A phenylalanine on a helix, flanked by alanine and glycine, was the most distinctive residue of this site on an Oscillospiraceae protein of the ribosomal L7Ae/L30e/S12e/Gadd45 family. The binder was an antibody Fv. All structures and outcomes below were model predictions, and none was tested experimentally.

Target: MANKLQGLLGFARRAGKLTFGTDAVLKDVAFGRALAVLLSTDASARTEKSVRRACEETKTPCLQTGLDKQRLGACIGRGDTAVAAITDASFAKRVIELCETAQQEDDGKYDHEISRT

Starting design: VH: DVQLQESGPSLVKPSQTLSLTCSVTGDSITSLAWSWIRKFPGNRLEYMGYVFFDGSADYNPSLKSRISITRDTSKNQYYLDLNSVTTEDTATYYCANAALLYWGQGTLVTVSA VL: DIVLTQSPATLSVTPGNSVSLSCRASQSIGDRLHWYQQKSHESPRLLIKAATERASGIPSRFSGSGSGTDFTLSINSVETEDFGMYFCQQSETSLLTFGGGTKLEIK

A model of the two together, with the target as the first chain:
Amino acid sequence: MANKLQGLLGFARRAGKLTFGTDAVLKDVAFGRALAVLLSTDASARTEKSVRRACEETKTPCLQTGLDKQRLGACIGRGDTAVAAITDASFAKRVIELCETAQQEDDGKYDHEISRT
Amino acid sequence: DVQLQESGPSLVKPSQTLSLTCSVTGDSITSLAWSWIRKFPGNRLEYMGYVFFDGSADYNPSLKSRISITRDTSKNQYYLDLNSVTTEDTATYYCANAALLYWGQGTLVTVSA
Amino acid sequence: DIVLTQSPATLSVTPGNSVSLSCRASQSIGDRLHWYQQKSHESPRLLIKAATERASGIPSRFSGSGSGTDFTLSINSVETEDFGMYFCQQSETSLLTFGGGTKLEIK
Repeated sequence: MANKLQGLLGFARRAGKLTFGTDAVLKDVAFGRALAVLLSTDASARTEKSVRRACEETKTPCLQTGLDKQRLGACIGRGDTAVAAITDASFAKRVIELCETAQQEDDGKYDHEISRT
Repeated sequence: DVQLQESGPSLVKPSQTLSLTCSVTGDSITSLAWSWIRKFPGNRLEYMGYVFFDGSADYNPSLKSRISITRDTSKNQYYLDLNSVTTEDTATYYCANAALLYWGQGTLVTVSA
Repeated sequence: DIVLTQSPATLSVTPGNSVSLSCRASQSIGDRLHWYQQKSHESPRLLIKAATERASGIPSRFSGSGSGTDFTLSINSVETEDFGMYFCQQSETSLLTFGGGTKLEIK
């Protein structure tokens, strides 16, 4: 789960295909360079609202990583990081798949694992 | 959703300033970056520049000394001013968001004596 | 600046046939190449983003390929509604640039 995502984000960073920080990510979203945007679990409400609105208007996937700022930063070799963006289609496709698979498992796991009678 | 509409003169004389307005509806212009593009006779497109959500702007170096892109957030409008025009500035002018997903309908501006 | 060179400048085709349009970048831009269609008296419409991804609502007869410096827009079985101008556009830099366009016209 998180290990695959964290490893992939580290590779994207080293390949020069990841931007980080709110202002830099918003620029990449605004100019169509961001192909997937990644939110930490503890981004401020203002940051999350601004990023999600920009992504909606540009039809850019906006994904909750399940990582807090410390962990998101660590996997890309940085300090606390609230938001990042993938700027390469191959990396973005893979990151989206990982985030969607994790979300589907969470959504379905509760319903399937609970016996009602 | 977001809609953009250009307005301004269709005819400008050489040496004058071309001034256009883009009216944006369906979103606040403080939420993204907004740009001007023009299409010359012969179908060549040129990105002229943009204004960012913090009010800063950046311009095509070929236009740098003549261009200004500004905004009025209270009217939800942004503007193009192009100084010292010549007949080579005759083009259809478009406003668009910076990602070029939403475009205005375009307005033809002719520069002629 | 990143220069985008489109070829051919004009492409004449009989409806039902397939065509390919070329865009070449002066330097590597990864997959940050986008394709637009513009019909007479209309604004440009996004067809393909990030070299290969069809935009919402675009028919499957349109496809994009390529990366780095060489990019192709393919149209399988051209329909009469497809005639018009096609532009490529790069987003590697914030100062965006466009190719010179390919006019797709009826043969």

H: and L: mark the heavy and light chains, each numbered sequentially rather than by an antibody scheme. Unprefixed residues, such as that phenylalanine, F31, belong to the target. Each mutant was compared with the template, the best design up to that point.

## Mutant 1

H:Y50D + H:Y102V replaced a CDR-H2 tyrosine lying against F31 and a CDR-H3 tyrosine hydrogen-bonded to the E57 backbone. Predicted binding fell far below the template's. No reliable pose emerged, but aspartate was probably a poor neighbour for a phenyl ring, and valine lacked the hydroxyl.

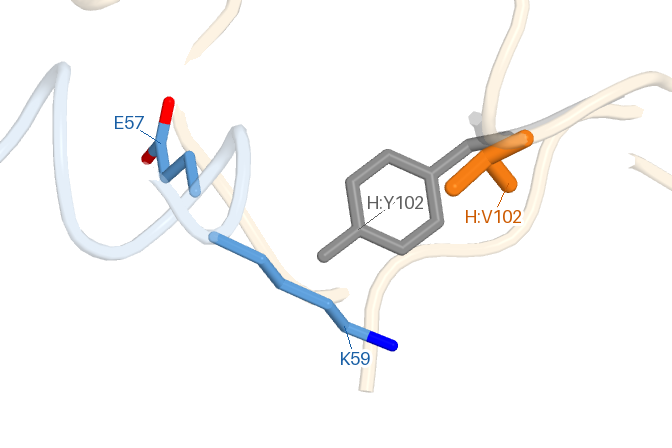
H:Y102V near E57 and K59, overlaid on the template's pose, with the old side chain gray, the new orange and the target blue. Each close-up shows one of several predicted models, with close polar atoms joined by dashes; the text goes by what most predictions agree on, which may be fewer bonds.

## Mutant 2

H:A99W + L:A50W enlarged two alanines: H:A99 shared a backbone hydrogen bond with A30, and L:A50, in CDR-L2, rested on L35. The binder was predicted to hold on far more loosely. Its placement was uncertain; either tryptophan may have been too bulky.

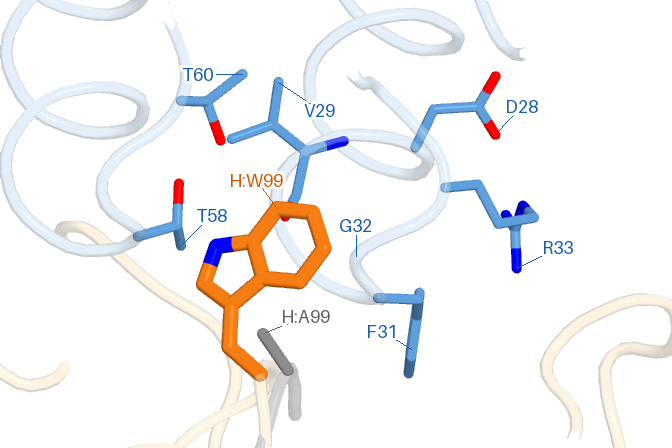
H:A99W near V29, F31, G32 and T58, overlaid on the template's pose.

## Mutant 3

H:Y50W + H:F52Y changed two rings touching F31, the second also touching K27. The computed result was a large loss in affinity. Without a dependable pose, crowding around F31 remained only a guess.

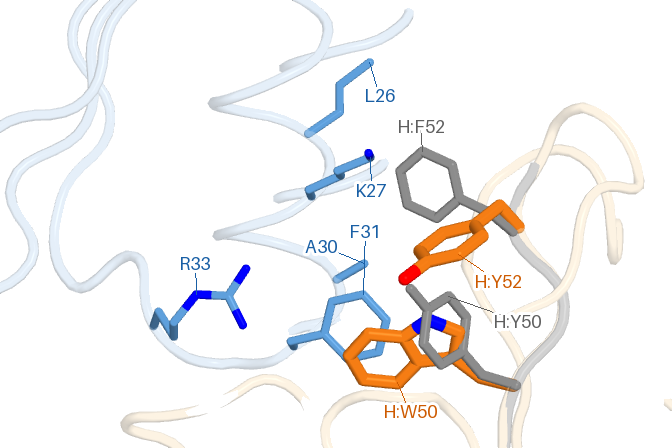
H:Y50W + H:F52Y near K27, A30 and F31, overlaid on the template's pose.

## Mutant 4

H:L32Q + H:A33V altered CDR-H1, where the leucine met A54 and E57 and the alanine grazed A30 and F31. The prediction placed it below the template. No convincing complex formed; a polar amide or added bulk may have fitted this largely nonpolar patch poorly.

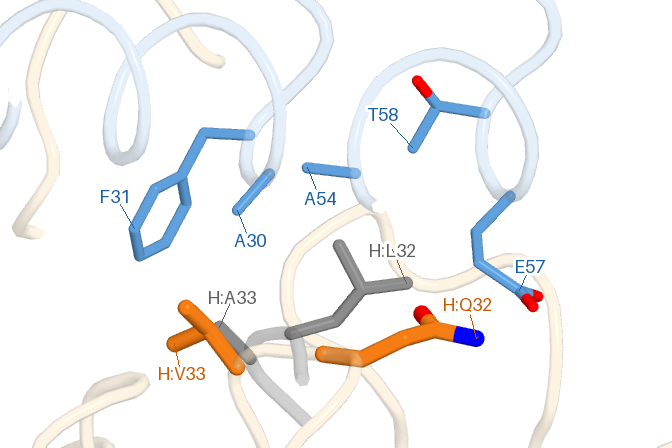
H:L32Q + H:A33V near A30, F31, A54 and E57.

## Mutant 5

H:S31N + H:Y50W replaced a serine that touched R53 and hydrogen-bonded to E57, along with the tyrosine beside F31. The modelled grip loosened, and the pose was again unresolved. Tryptophan had now appeared at H:50 in two losses, making it the likelier cause.

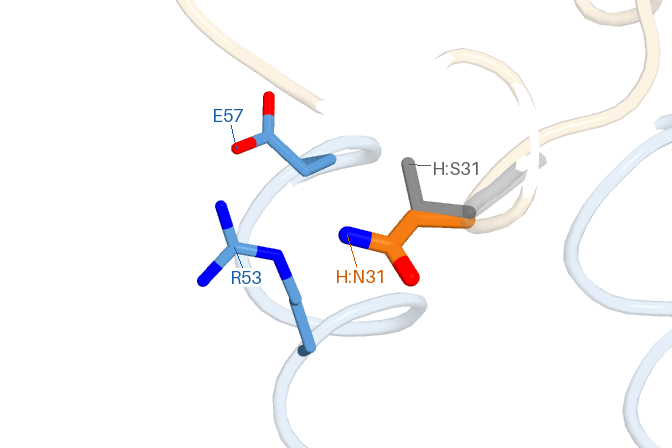
H:S31N near R53 and E57.

## Mutant 6

H:F53Y + L:D31T changed a CDR-H2 ring on L26 and a CDR-L1 aspartate that bonded to the A89 backbone but sat near D88. Predicted affinity rose, and this became the template. H:Y53 kept L26 and hydrogen-bonded to D23, while L:T31 made no lasting contact. The new bond or relief of acid-acid repulsion could have helped.

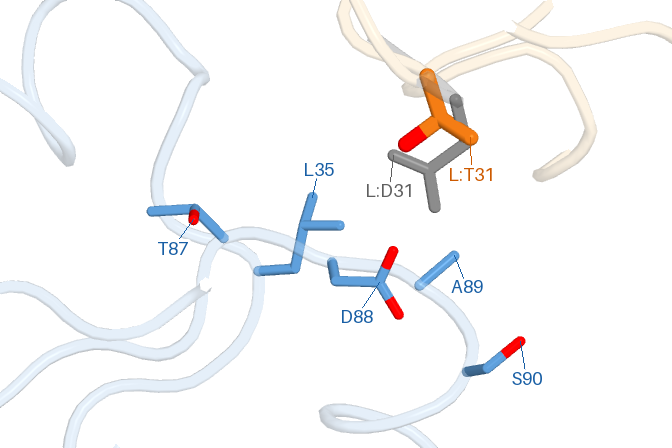
L:D31T near T87, D88 and A89.

## Mutant 7

H:L32A + L:E53I replaced a leucine now touching L26, V29, A30 and A54, and a CDR-L2 glutamate without a stable partner. The model placed it far above the template, and both replacements were kept. H:A32 met E57, L:I53 brushed A89, and H:S31 switched its hydrogen bond to R53. H:Y53 left D23 and settled onto A30 and A54, perhaps using space the leucine had vacated. Removing another acid may also have contributed.

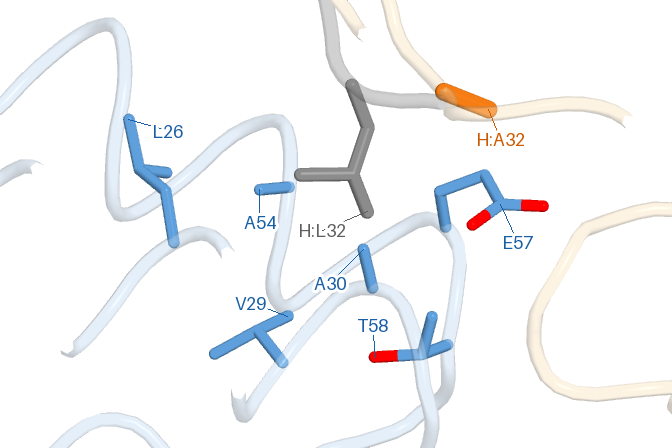
H:L32A near L26, A30, A54 and E57.

## Mutant 8

H:S28G + H:Y50N changed a CDR-H1 serine skimming R53 and the tyrosine on F31. The binder was expected to hold more loosely. H:G28 lost contact. H:N50 still reached F31, but a small polar amide probably covered the ring less well.

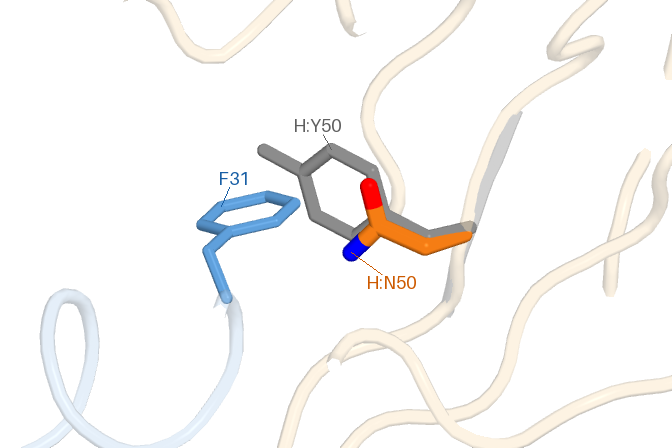
H:Y50N beside F31.

## Mutant 9

H:Y53S + H:A99P replaced the tyrosine over L26, A30 and A54, and the alanine that touched F31 and bonded to A30. Computed affinity dropped sharply. H:S53 lost its patch, and H:P99 touched T58 instead. Proline has no backbone NH to donate, which could explain the missing A30 bond.

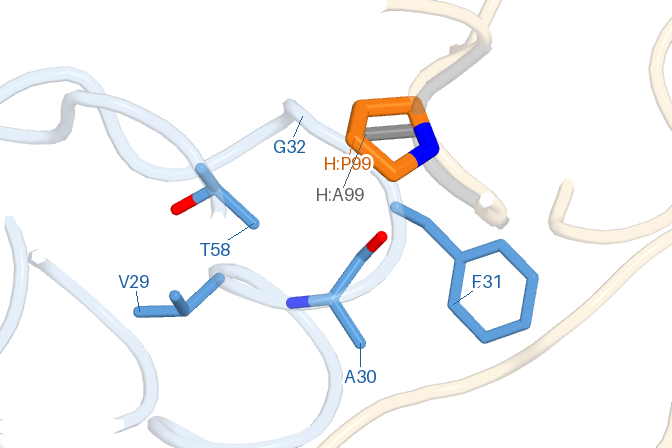
H:A99P near A30, F31 and T58.

## Mutant 10

H:Y53V + H:Y102F shortened the same tyrosine and removed the hydroxyl from the one bonded to the E57 backbone. Predicted binding came out below the template's. H:V53 seemed too short to reach its patch, and H:F102 lay against K59 without the hydrogen bond.

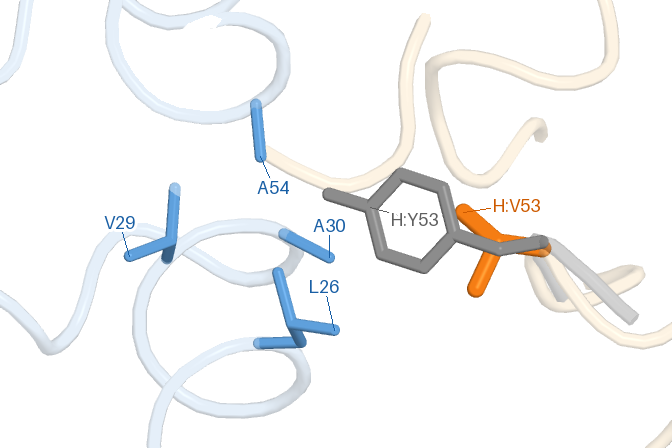
H:Y53V near L26, A30 and A54.

## Mutant 11

H:A98S + L:R32H changed a CDR-H3 alanine on F31 and a CDR-L1 arginine that touched R33 and bonded to the T87 backbone. The modelled hold tightened, giving a new template. H:S98 stayed on F31 and L:H32 packed against R33 and T87, although H:Y102 lost its E57 bond. A mostly neutral histidine plausibly suited R33 better than another positive charge.

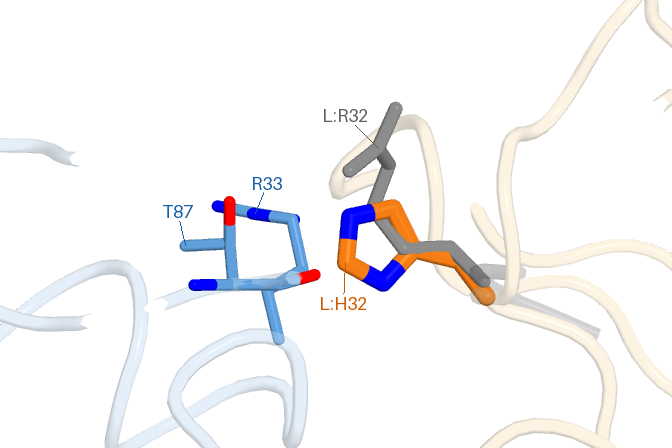
L:R32H near R33 and T87.

## Mutant 12

H:S98W + L:A50Y put large rings in place of small residues facing F31 and L35. The predicted loss in affinity was large. No trustworthy pose was found, though lack of room at either position was plausible.

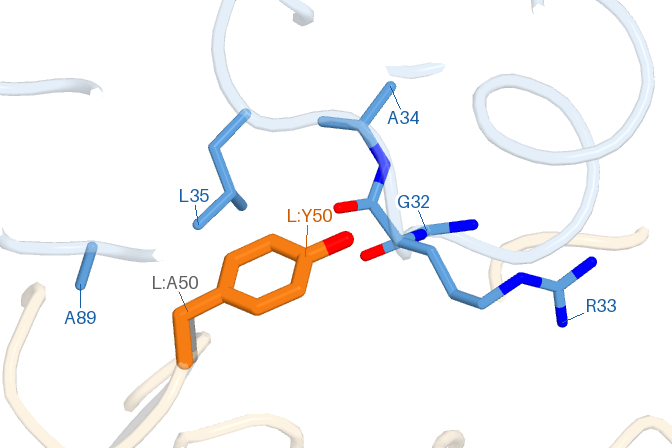
L:A50Y near R33, L35 and A89, overlaid on the template's pose.

## Mutant 13

H:S98I + L:A50G enlarged the serine on F31 and trimmed the alanine on L35. The calculation placed it far below the template. H:I98 touched A30 and F31, but H:F52 lost F31, as if displaced, and a salt bridge from H:D27 to R53 disappeared. L:G50 had no side chain to offer L35.

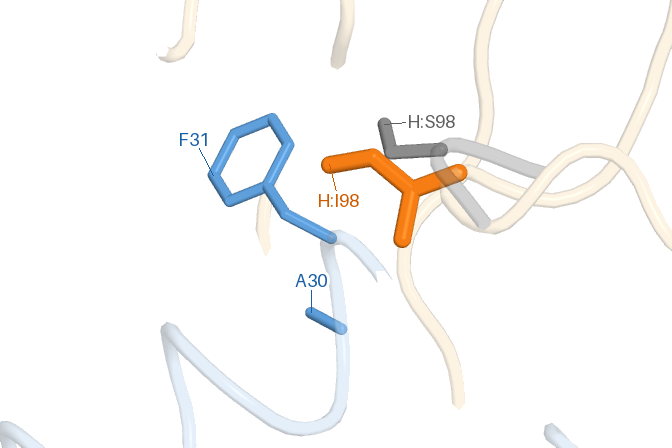
H:S98I near A30 and F31.

## Mutant 14

H:Y50M + L:S94Y changed two neighbours of F31; the CDR-L3 serine also hydrogen-bonded to R33. The binder was predicted to hold about as tightly as the template, which was retained. H:M50 covered A30 and F31, while L:Y94 spread across K27, F31 and R33 and bonded to D28. Gains and losses may have cancelled, since H:F52 left K27 and H:S98 left F31.

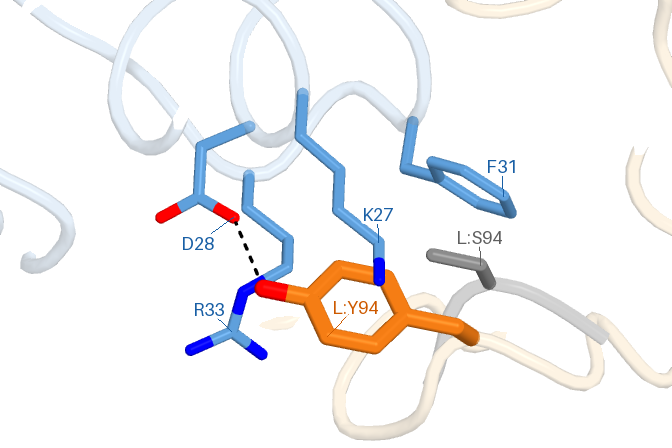
L:S94Y near K27, D28, F31 and R33.

## Mutant 15

H:Y53M + L:A55M replaced the tyrosine on L26, A30 and A54, by now also bonded to the L26 backbone, and a CDR-L2 alanine with no steady contact. Computed affinity improved, and both were carried forward. H:M53 touched the patch only lightly, L:M55 had no steady contact either, and H:N97 gained a bond to the E57 backbone. These contacts did not clearly explain the improvement.

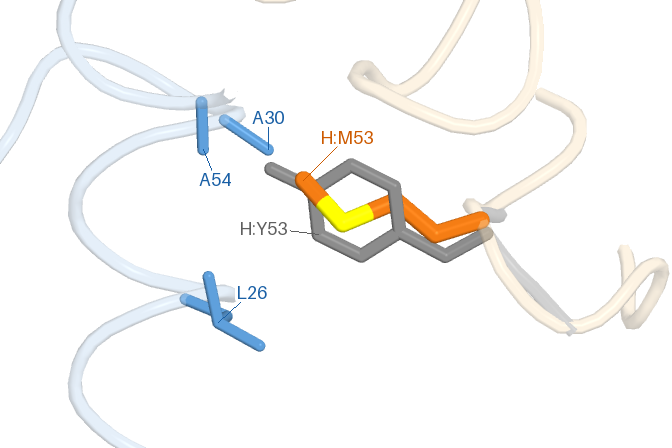
H:Y53M near L26, A30 and A54.

## Mutant 16

H:N97S + H:S98M altered the CDR-H3 residues bonded to the E57 backbone and touching F31. Predicted binding fell far below the template's. H:S97 lost its bond, and although H:M98 reached A30 and F31, both H:A33 and H:F52 lost F31. As with isoleucine, bulk at H:98 seemed to push neighbours away.

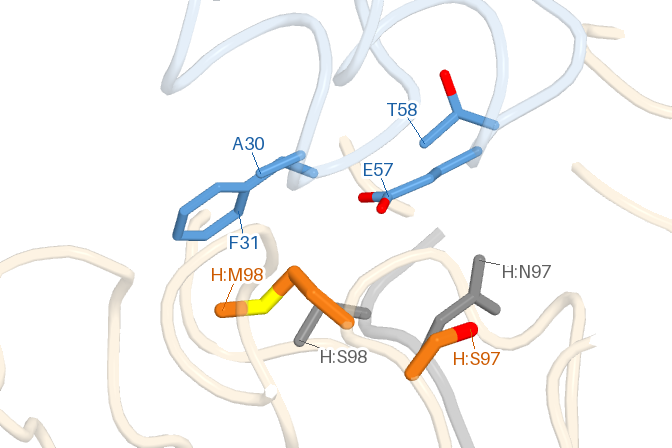
H:N97S + H:S98M near A30, F31 and E57.

## Mutant 17

H:M53V + L:S94T replaced the methionine grazing L26, A30 and A54, and the serine touching F31 and bonded to R33. The binder was expected to hold more loosely. Valine again fell short of the patch, and L:T94 kept F31 but lost R33; either change might have accounted for the decline.

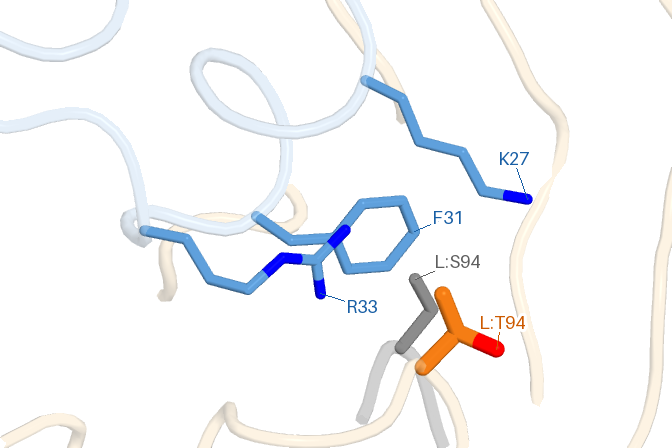
L:S94T near K27, F31 and R33.

## What the target wanted

The best design was mutant 15, predicted to bind far better than the start, with a confidently modelled interface. It carried H:L32A + H:F53M + H:A98S + L:D31T + L:R32H + L:E53I + L:A55M.

Final design: VH: DVQLQESGPSLVKPSQTLSLTCSVTGDSITSAAWSWIRKFPGNRLEYMGYVFMDGSADYNPSLKSRISITRDTSKNQYYLDLNSVTTEDTATYYCANSALLYWGQGTLVTVSA VL: DIVLTQSPATLSVTPGNSVSLSCRASQSIGTHLHWYQQKSHESPRLLIKAATIRMSGIPSRFSGSGSGTDFTLSINSVETEDFGMYFCQQSETSLLTFGGGTKLEIK

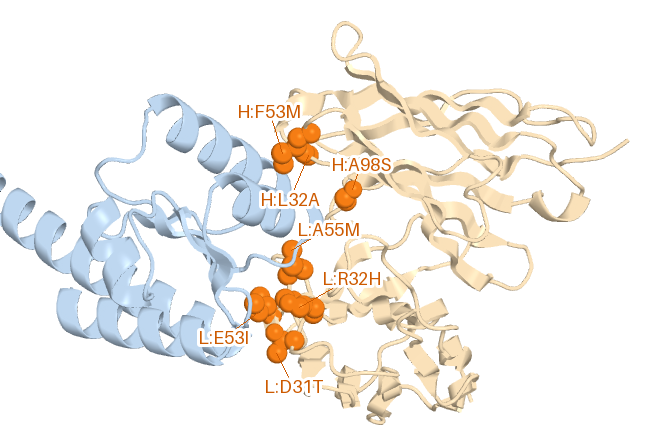
The final complex, with the target pale blue, the binder pale orange and side chains differing from the start as orange spheres.

Replacements always came in pairs, so individual preferences remained inferences. The predictions favored enclosing F31 with the rings of H:Y50 and H:F52 and the small H:A33, H:S98 and L:S94. Methionine at H:50 was tolerated alongside tyrosine at L:94.

They also favored alanine at H:32 against E57, at H:99 with its backbone bonded to A30, and at L:50 against L35. Hydrogen bonds ran from H:S31 to R53, H:N97 to the E57 backbone and L:S94 to R33, while H:L101 packed on T58 and K59. H:53 did best with a long side chain, methionine or tyrosine. Along R33 and T87 to A89, the uncharged L:T31, L:H32 and L:I53 were preferred.

The predictions argued against bulk at H:98, tryptophan or proline at H:99, large rings or glycine at L:50, tryptophan or small polar residues at H:50, short side chains at H:53, and like charges facing R33 or D88.